# Side-chain replacements in a nanobody against a DUF5615 domain-containing protein

Target, a DUF5615 domain-containing protein from candidate-phyla bacteria: MKAIEMKFLLDENVAKSVAQGLREADFTVFHILDIGLVGATDEKVFAFAREKKLIIITHDKDFSNLIRFPLRKHYGVIILRLSNQTPPNVIFYLRRFLAARKNIKSKLVILSEGGARIIT

Starting nanobody (VHH): QVQLQESGGGLVQAGGSLRLSCAASGTLFRIFRAGWYRQAPGKERELVAGITSGGSTNYADSVKGRFTISRDNAKNTVYLQMNSLKPEDTAVYYCAVGPNGGRDTPDDYLYWGQGTQVTVSS

Residues are numbered sequentially along each chain, without an antibody numbering scheme. The site on the target included strand residues Lys7, Val29 and Phe30, loop residues Glu5, Phe27 and Thr28, and helical residues Arg23, Asp34, Ile35, Phe48 and Lys52.

The starting nanobody met this surface mainly through CDR3. Its Pro99, Leu110 and Tyr111 supplied packing, Arg103 and Asp107 formed salt bridges, and Asp108 made a hydrogen bond. From CDR1, Phe32 rested against target Ile35.

All structures and binding effects described here were computed, and none has been tested by experiment. Each design was made from, and compared with, the baseline, meaning the best design up to that point.

## 1. P99I

Predicted affinity decreased sharply with P99I. In the baseline, CDR3 residue Pro99 lay against target Phe30, Asp34 and Ile35, whereas the isoleucine design could not be placed reliably on the target. Isoleucine is bulkier and restricts the backbone less than proline, which this version of the loop may not have tolerated. The starting design remained the baseline.

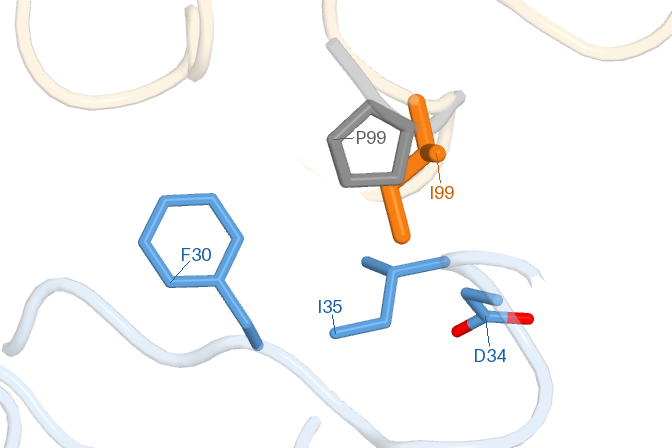
P99I overlaid on the earlier pose beside target Phe30, Asp34 and Ile35, with the old side chain in gray, the new one in orange and target residues in blue. The close-ups each come from a single predicted structure, whose polar contacts are dashed; only those that persist from model to model count as bonds in the text.

## 2. R103D/D108F

The R103D/D108F design was expected to be a much weaker binder and was dropped. In CDR3, Arg103 had formed salt bridges with target Glu5 and Asp26, and both it and Asp108 had hydrogen-bonded to target Thr28. No dependable binding mode emerged afterward. An aspartate facing two acidic residues plausibly caused repulsion, although the effects of the two replacements could not be separated.

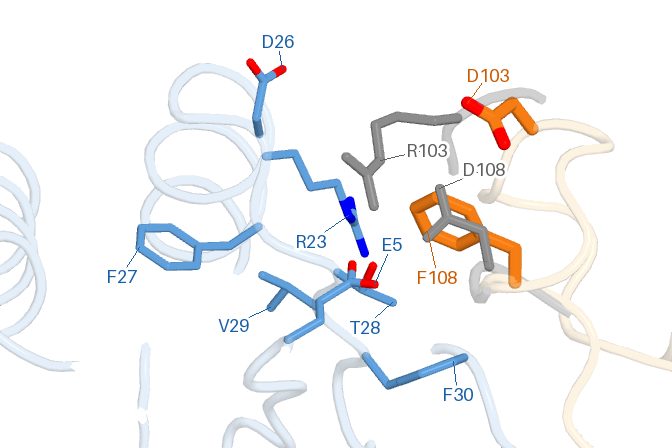
R103D/D108F with target Glu5, Asp26, Thr28 and Phe30.

## 3. I31L/R103D

Combining I31L in CDR1 with R103D in CDR3 produced a large decrease in predicted affinity. Binder Ile31 had only grazed target Asp34, Ile35 and Gly36, while Arg103 had made two salt bridges. That made the charge reversal the likelier cause, but the new complex was too uncertain to confirm it. Neither replacement was kept.

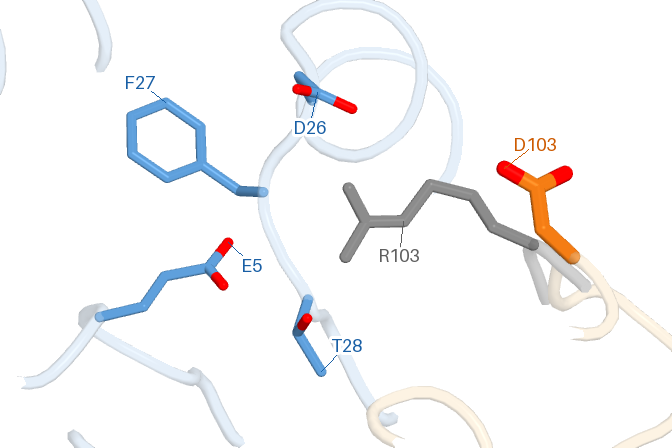
R103D overlaid on the earlier pose near target Glu5, Asp26, Phe27 and Thr28.

## 4. F32L/R103L

With F32L/R103L, the nanobody was expected to bind far more weakly. The replacements removed both the CDR1 ring that rested on target Ile35 and the CDR3 charge that paired with target Glu5 and Asp26. Either loss could have mattered, and there was no trustworthy pose to show what the leucines did. The baseline stood.

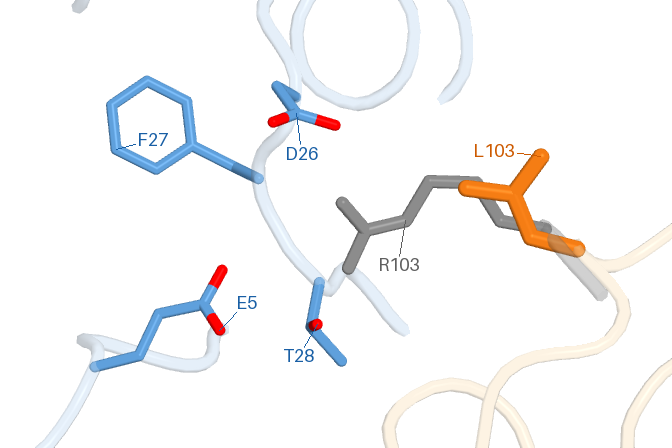
R103L superimposed on the earlier pose, with target Glu5, Asp26, Phe27 and Thr28.

## 5. D108Y

Predicted affinity increased with D108Y. Where CDR3 residue Asp108 had hydrogen-bonded to target Thr28, the tyrosine packed against Thr28 and Phe30 and hydrogen-bonded to the target backbone at Phe27 and Val29. It probably suited this spot because its ring could cover side chains while its hydroxyl could reach exposed backbone groups.

Nearby, binder Arg103 exchanged its hydrogen bond to target Thr28 for one to the backbone of Arg23, and the backbone of binder Gly101 also bonded to that arginine. This design became the baseline.

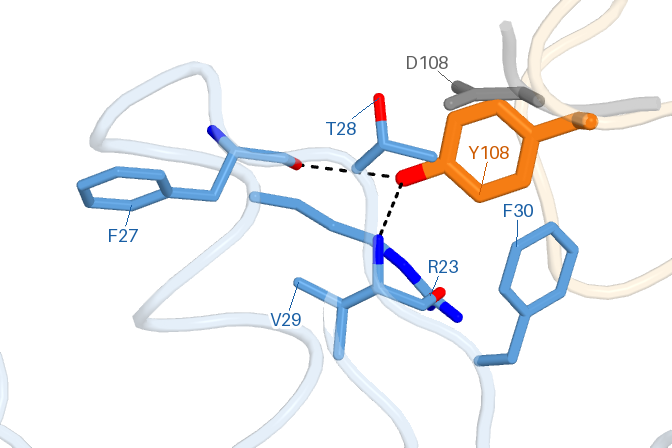
D108Y among target Arg23, Phe27, Thr28, Val29 and Phe30.

## 6. R103D

On its own, R103D was expected to give a weaker binder. Binder Arg103 had held a salt bridge to target Asp26 and a hydrogen bond to the Arg23 backbone, and the aspartate made no lasting contact. The cost may have come from placing a negative charge near Asp26 as well as from losing those interactions. The baseline kept its arginine.

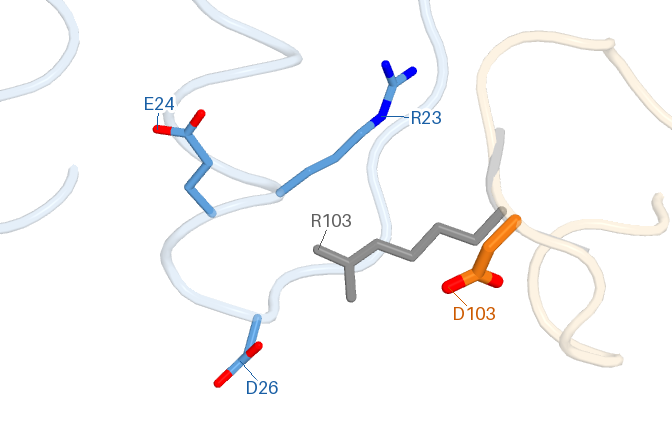
R103D near target Arg23, Glu24 and Asp26.

## 7. Y108W/Y111I

A steep decrease in predicted affinity followed Y108W/Y111I, and the pair was discarded. Two CDR3 contacts were altered at once: Tyr108 had engaged the target from Phe27 to Phe30, and Tyr111 had leaned on target Lys52. Tryptophan lacks the hydroxyl, and isoleucine offers no flat face for a lysine to lie along. Without a credible pose, both remained possible explanations.

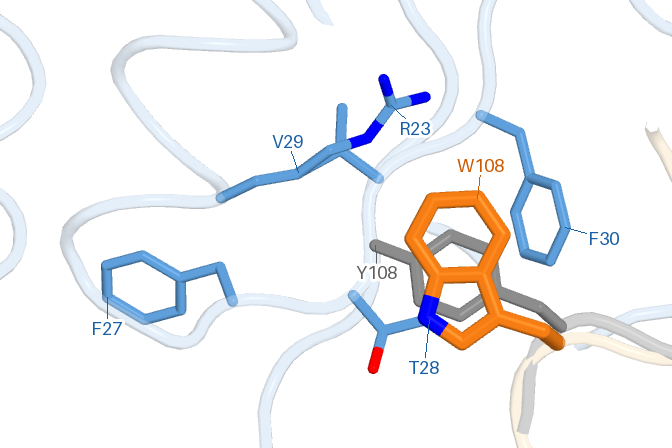
Y108W overlaid on the earlier pose beside target Arg23 and Phe27 through Phe30.

## 8. F32R/Y108A

The F32R/Y108A design was expected to be a far weaker binder. Alanine removed the ring and hydroxyl with which binder Tyr108 had met the target, while arginine put a charge where CDR1 residue Phe32 had touched the hydrophobic target Ile35. Both looked chemically unfavorable, but the design's position on the target was unresolved. The baseline did not change.

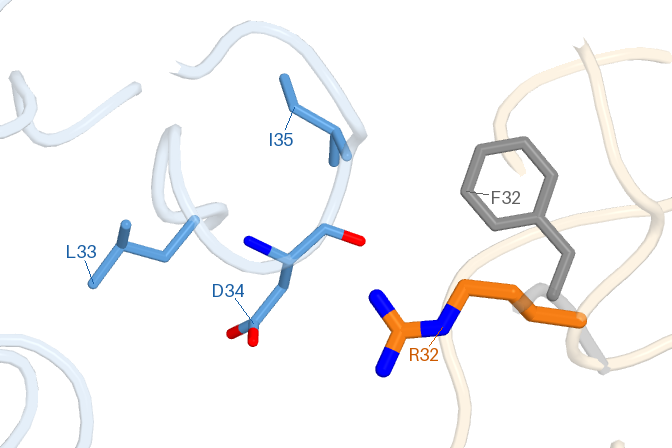
F32R superimposed on the earlier pose, with target Leu33, Asp34 and Ile35.

## 9. Y111W

With Y111W, the nanobody was expected to be a stronger binder. At the end of CDR3, Tyr111 had packed against target Lys52 alone, and tryptophan kept that contact while also reaching Phe48. The larger ring system probably covered more of this helical surface. The hydrogen bond between the binder Gly101 backbone and target Arg23 was lost, yet Y111W joined D108Y in the baseline.

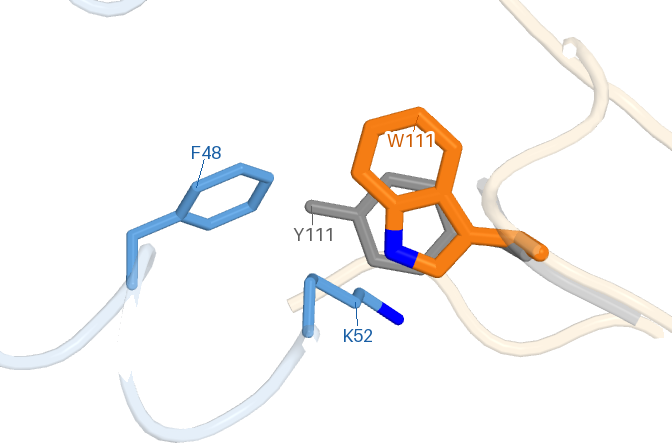
Y111W next to target Phe48 and Lys52.

## 10. P99V

P99V decreased predicted affinity and was not adopted. Valine preserved the CDR3 proline's packing against target Phe30 and Asp34 but lost Ile35, while the bond from binder Gly101 to target Arg23 returned. Proline's shape or rigidity may have suited the loop as it then stood.

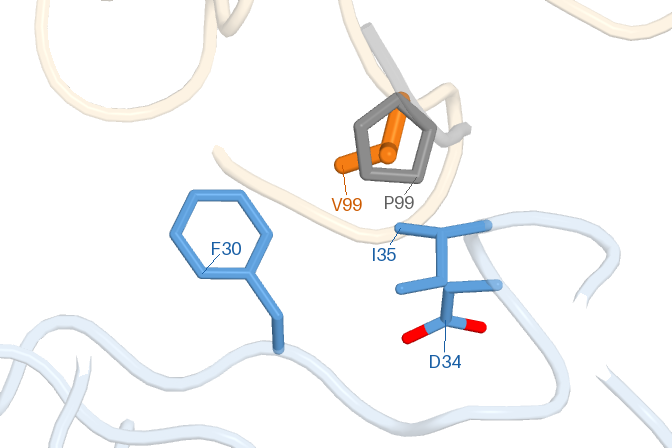
P99V facing target Phe30, Asp34 and Ile35.

## 11. L28T/Y108D

A weaker binder was expected from L28T/Y108D. In CDR1, Leu28 had only brushed target Gly36, and threonine made no persistent contact. Returning binder position 108 to aspartate removed the hydrogen bonds to the target backbone and left only faint contact with Thr28 and Phe30.

Binder Arg103 gained a bond to the backbone of target Asp26, and binder Leu110 gained packing against Phe48, but these did not compensate. Given design 5, losing the tyrosine was probably the main cost. The baseline was retained.

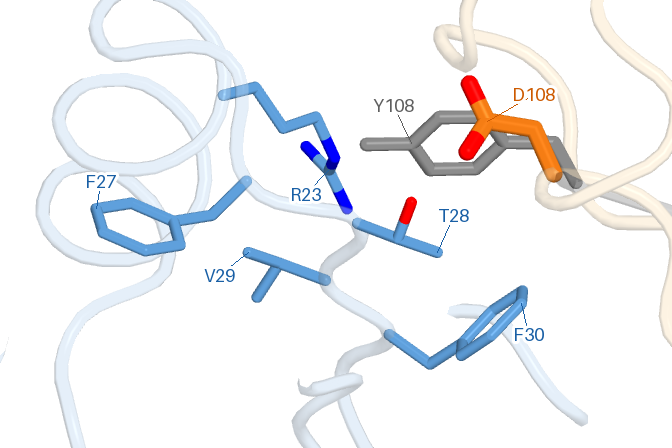
Y108D with target Arg23, Phe27, Thr28, Val29 and Phe30.

## 12. P99T

Predicted affinity decreased with P99T, so the baseline kept its proline. Threonine stayed against target Asp34 and Ile35 but lost Phe30. Its hydroxyl may have been a poor match for that aromatic surface. However, the similarly shaped, nonpolar valine had also fallen short, so polarity was unlikely to be the whole explanation.

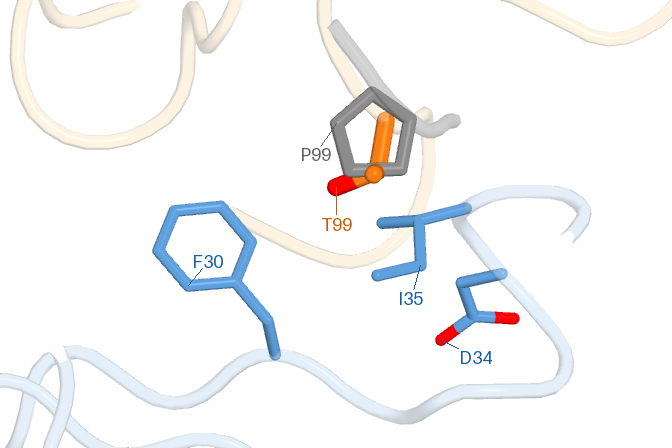
P99T beside target Phe30, Asp34 and Ile35.

## 13. G102V/Y108F

G102V/Y108F left predicted affinity essentially unchanged. In CDR3, Phe108 lost the tyrosine's hydrogen bonds to the target backbone but still packed against Thr28 and Phe30, and now against Arg23. Binder Val102 also settled against target Arg23, which the glycine had scarcely reached. Either the added packing offset the lost bonds, or the ring mattered more than its hydroxyl. The pair was not carried forward.

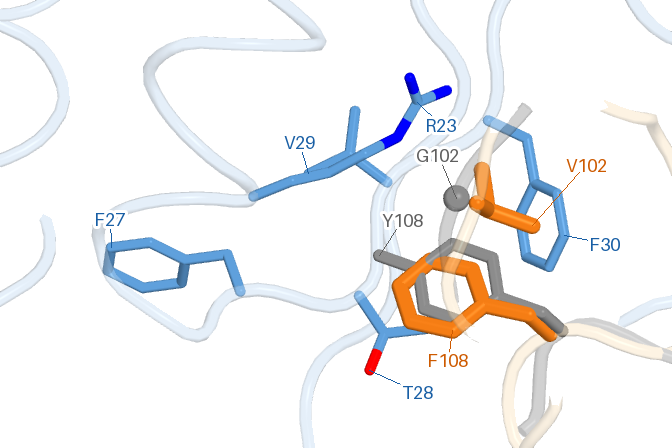
G102V/Y108F near target Arg23 and Phe27 through Phe30.

## 14. Y108W

The Y108W design was expected to be a weaker binder and was set aside. Like phenylalanine, tryptophan packed against target Arg23, Thr28 and Phe30 without bonding to the backbone of Phe27 or Val29. Its bulkier ring may have fitted less well, or the missing bonds may have mattered more without binder Val102.

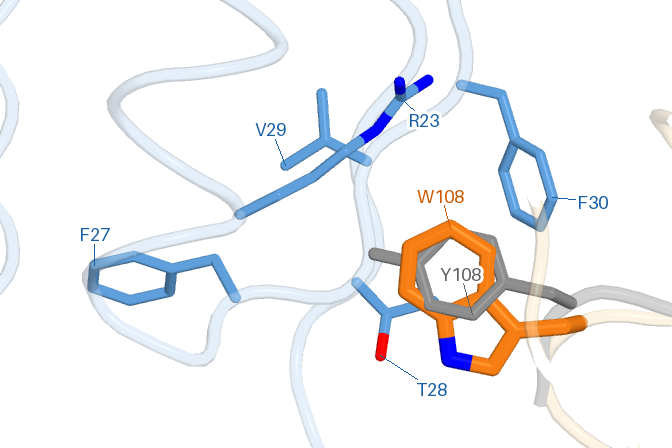
Y108W among target Arg23, Phe27, Thr28, Val29 and Phe30.

## 15. G101D/R103H

Predicted affinity stayed about level with G101D/R103H, and the baseline was kept. In CDR3, Gly101 had made no stable contact, whereas Asp101 lay against target Asp34 despite their like charges. Binder His103 lost the salt bridge to target Asp26 and found no regular partner. Meanwhile, binder Tyr108 gained a hydrogen bond to target Arg23 and lost the one to Phe27.

These mostly unpromising changes did not explain the neutral result, which suggested that the salt bridge was dispensable in this background.

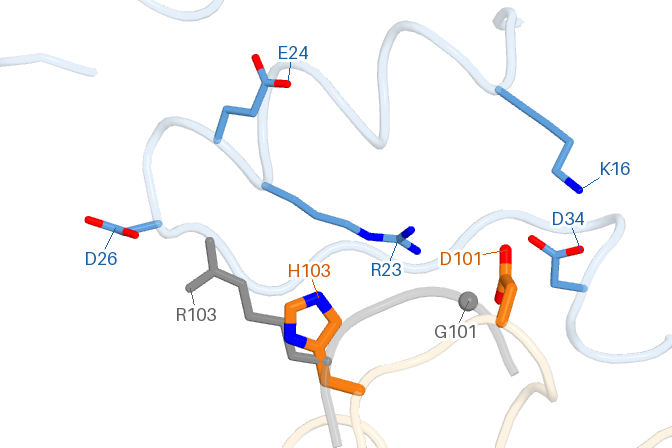
G101D/R103H with target Arg23, Glu24, Asp26 and Asp34.

## 16. P99I/R103P

P99I/R103P increased predicted affinity, and both replacements entered the baseline. Binder Ile99 packed against target Phe30 and Asp34 but lost Ile35. Binder Pro103 gave up the salt bridge to target Asp26 and only skimmed Arg23, and binder Trp111 no longer packed against target Phe48.

The contacts therefore did not account for the gain. Moving the proline from position 99 to 103 may have favored a CDR3 shape that accommodated isoleucine. However, P99I alone had been tried only in the starting design and R103P never alone, so neither could be given the credit.

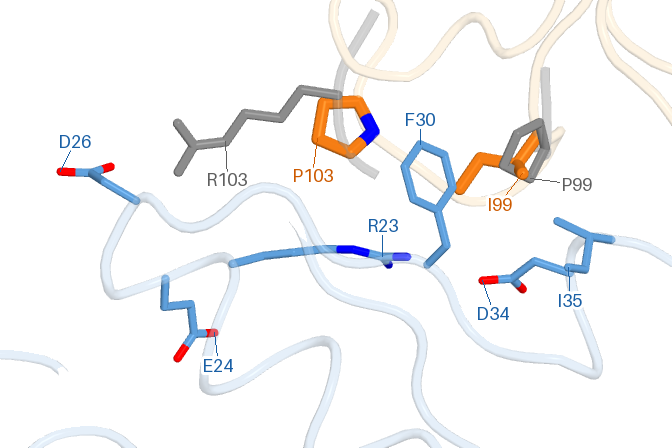
P99I/R103P near target Arg23, Asp26, Phe30, Asp34 and Ile35.

## Final design

The best design overall carried P99I/R103P/D108Y/Y111W: QVQLQESGGGLVQAGGSLRLSCAASGTLFRIFRAGWYRQAPGKERELVAGITSGGSTNYADSVKGRFTISRDNAKNTVYLQMNSLKPEDTAVYYCAVGINGGPDTPDYYLWWGQGTQVTVSS

It was expected to be a much stronger binder than the starting nanobody, and its interface was modeled with moderate confidence.

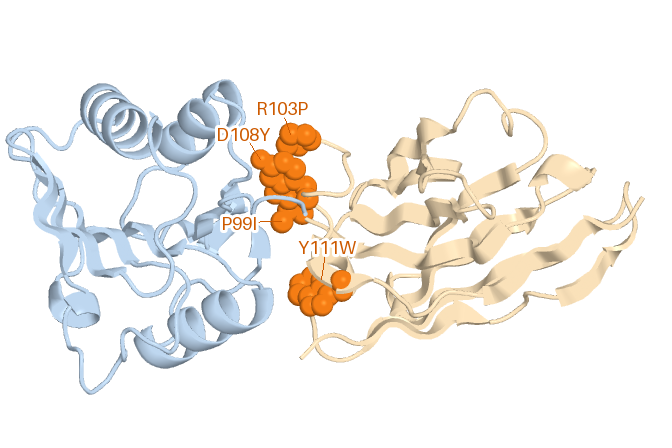
The whole final complex, with the target in pale blue, the binder in pale orange and the side chains of P99I/R103P/D108Y/Y111W as orange spheres.

## What this target wants from a binder

The predictions favored a CDR3 that covered target Phe30 and its surroundings with aromatic and aliphatic side chains. The clearest preferences were tyrosine at binder position 108, which combined packing with hydrogen bonds to the backbone of target Phe27 and Val29, and tryptophan at 111, against target Lys52. Binder position 99 did best with a nonpolar residue against target Phe30 and Asp34: proline when 103 was arginine, or isoleucine together with Pro103.

The final interface also included binder Leu110 against target Phe30, Phe48 and Lys52, and binder Phe32 against Ile35. Binder Asp107 formed a salt bridge to target Lys7, though it lay close to the like-charged Glu5, and framework Gln1 hydrogen-bonded to target Glu51. None of these binder positions was varied alone, so their value was inferred from contacts.

The predictions disfavored aspartate at binder position 103, near target Asp26, although a positive charge there was not required. They also went against aspartate or tryptophan at 108, and against every lone replacement of Pro99 that was tried. Designs that removed the aromatic ring at 32 or 111 fared very poorly, though each also carried a second replacement.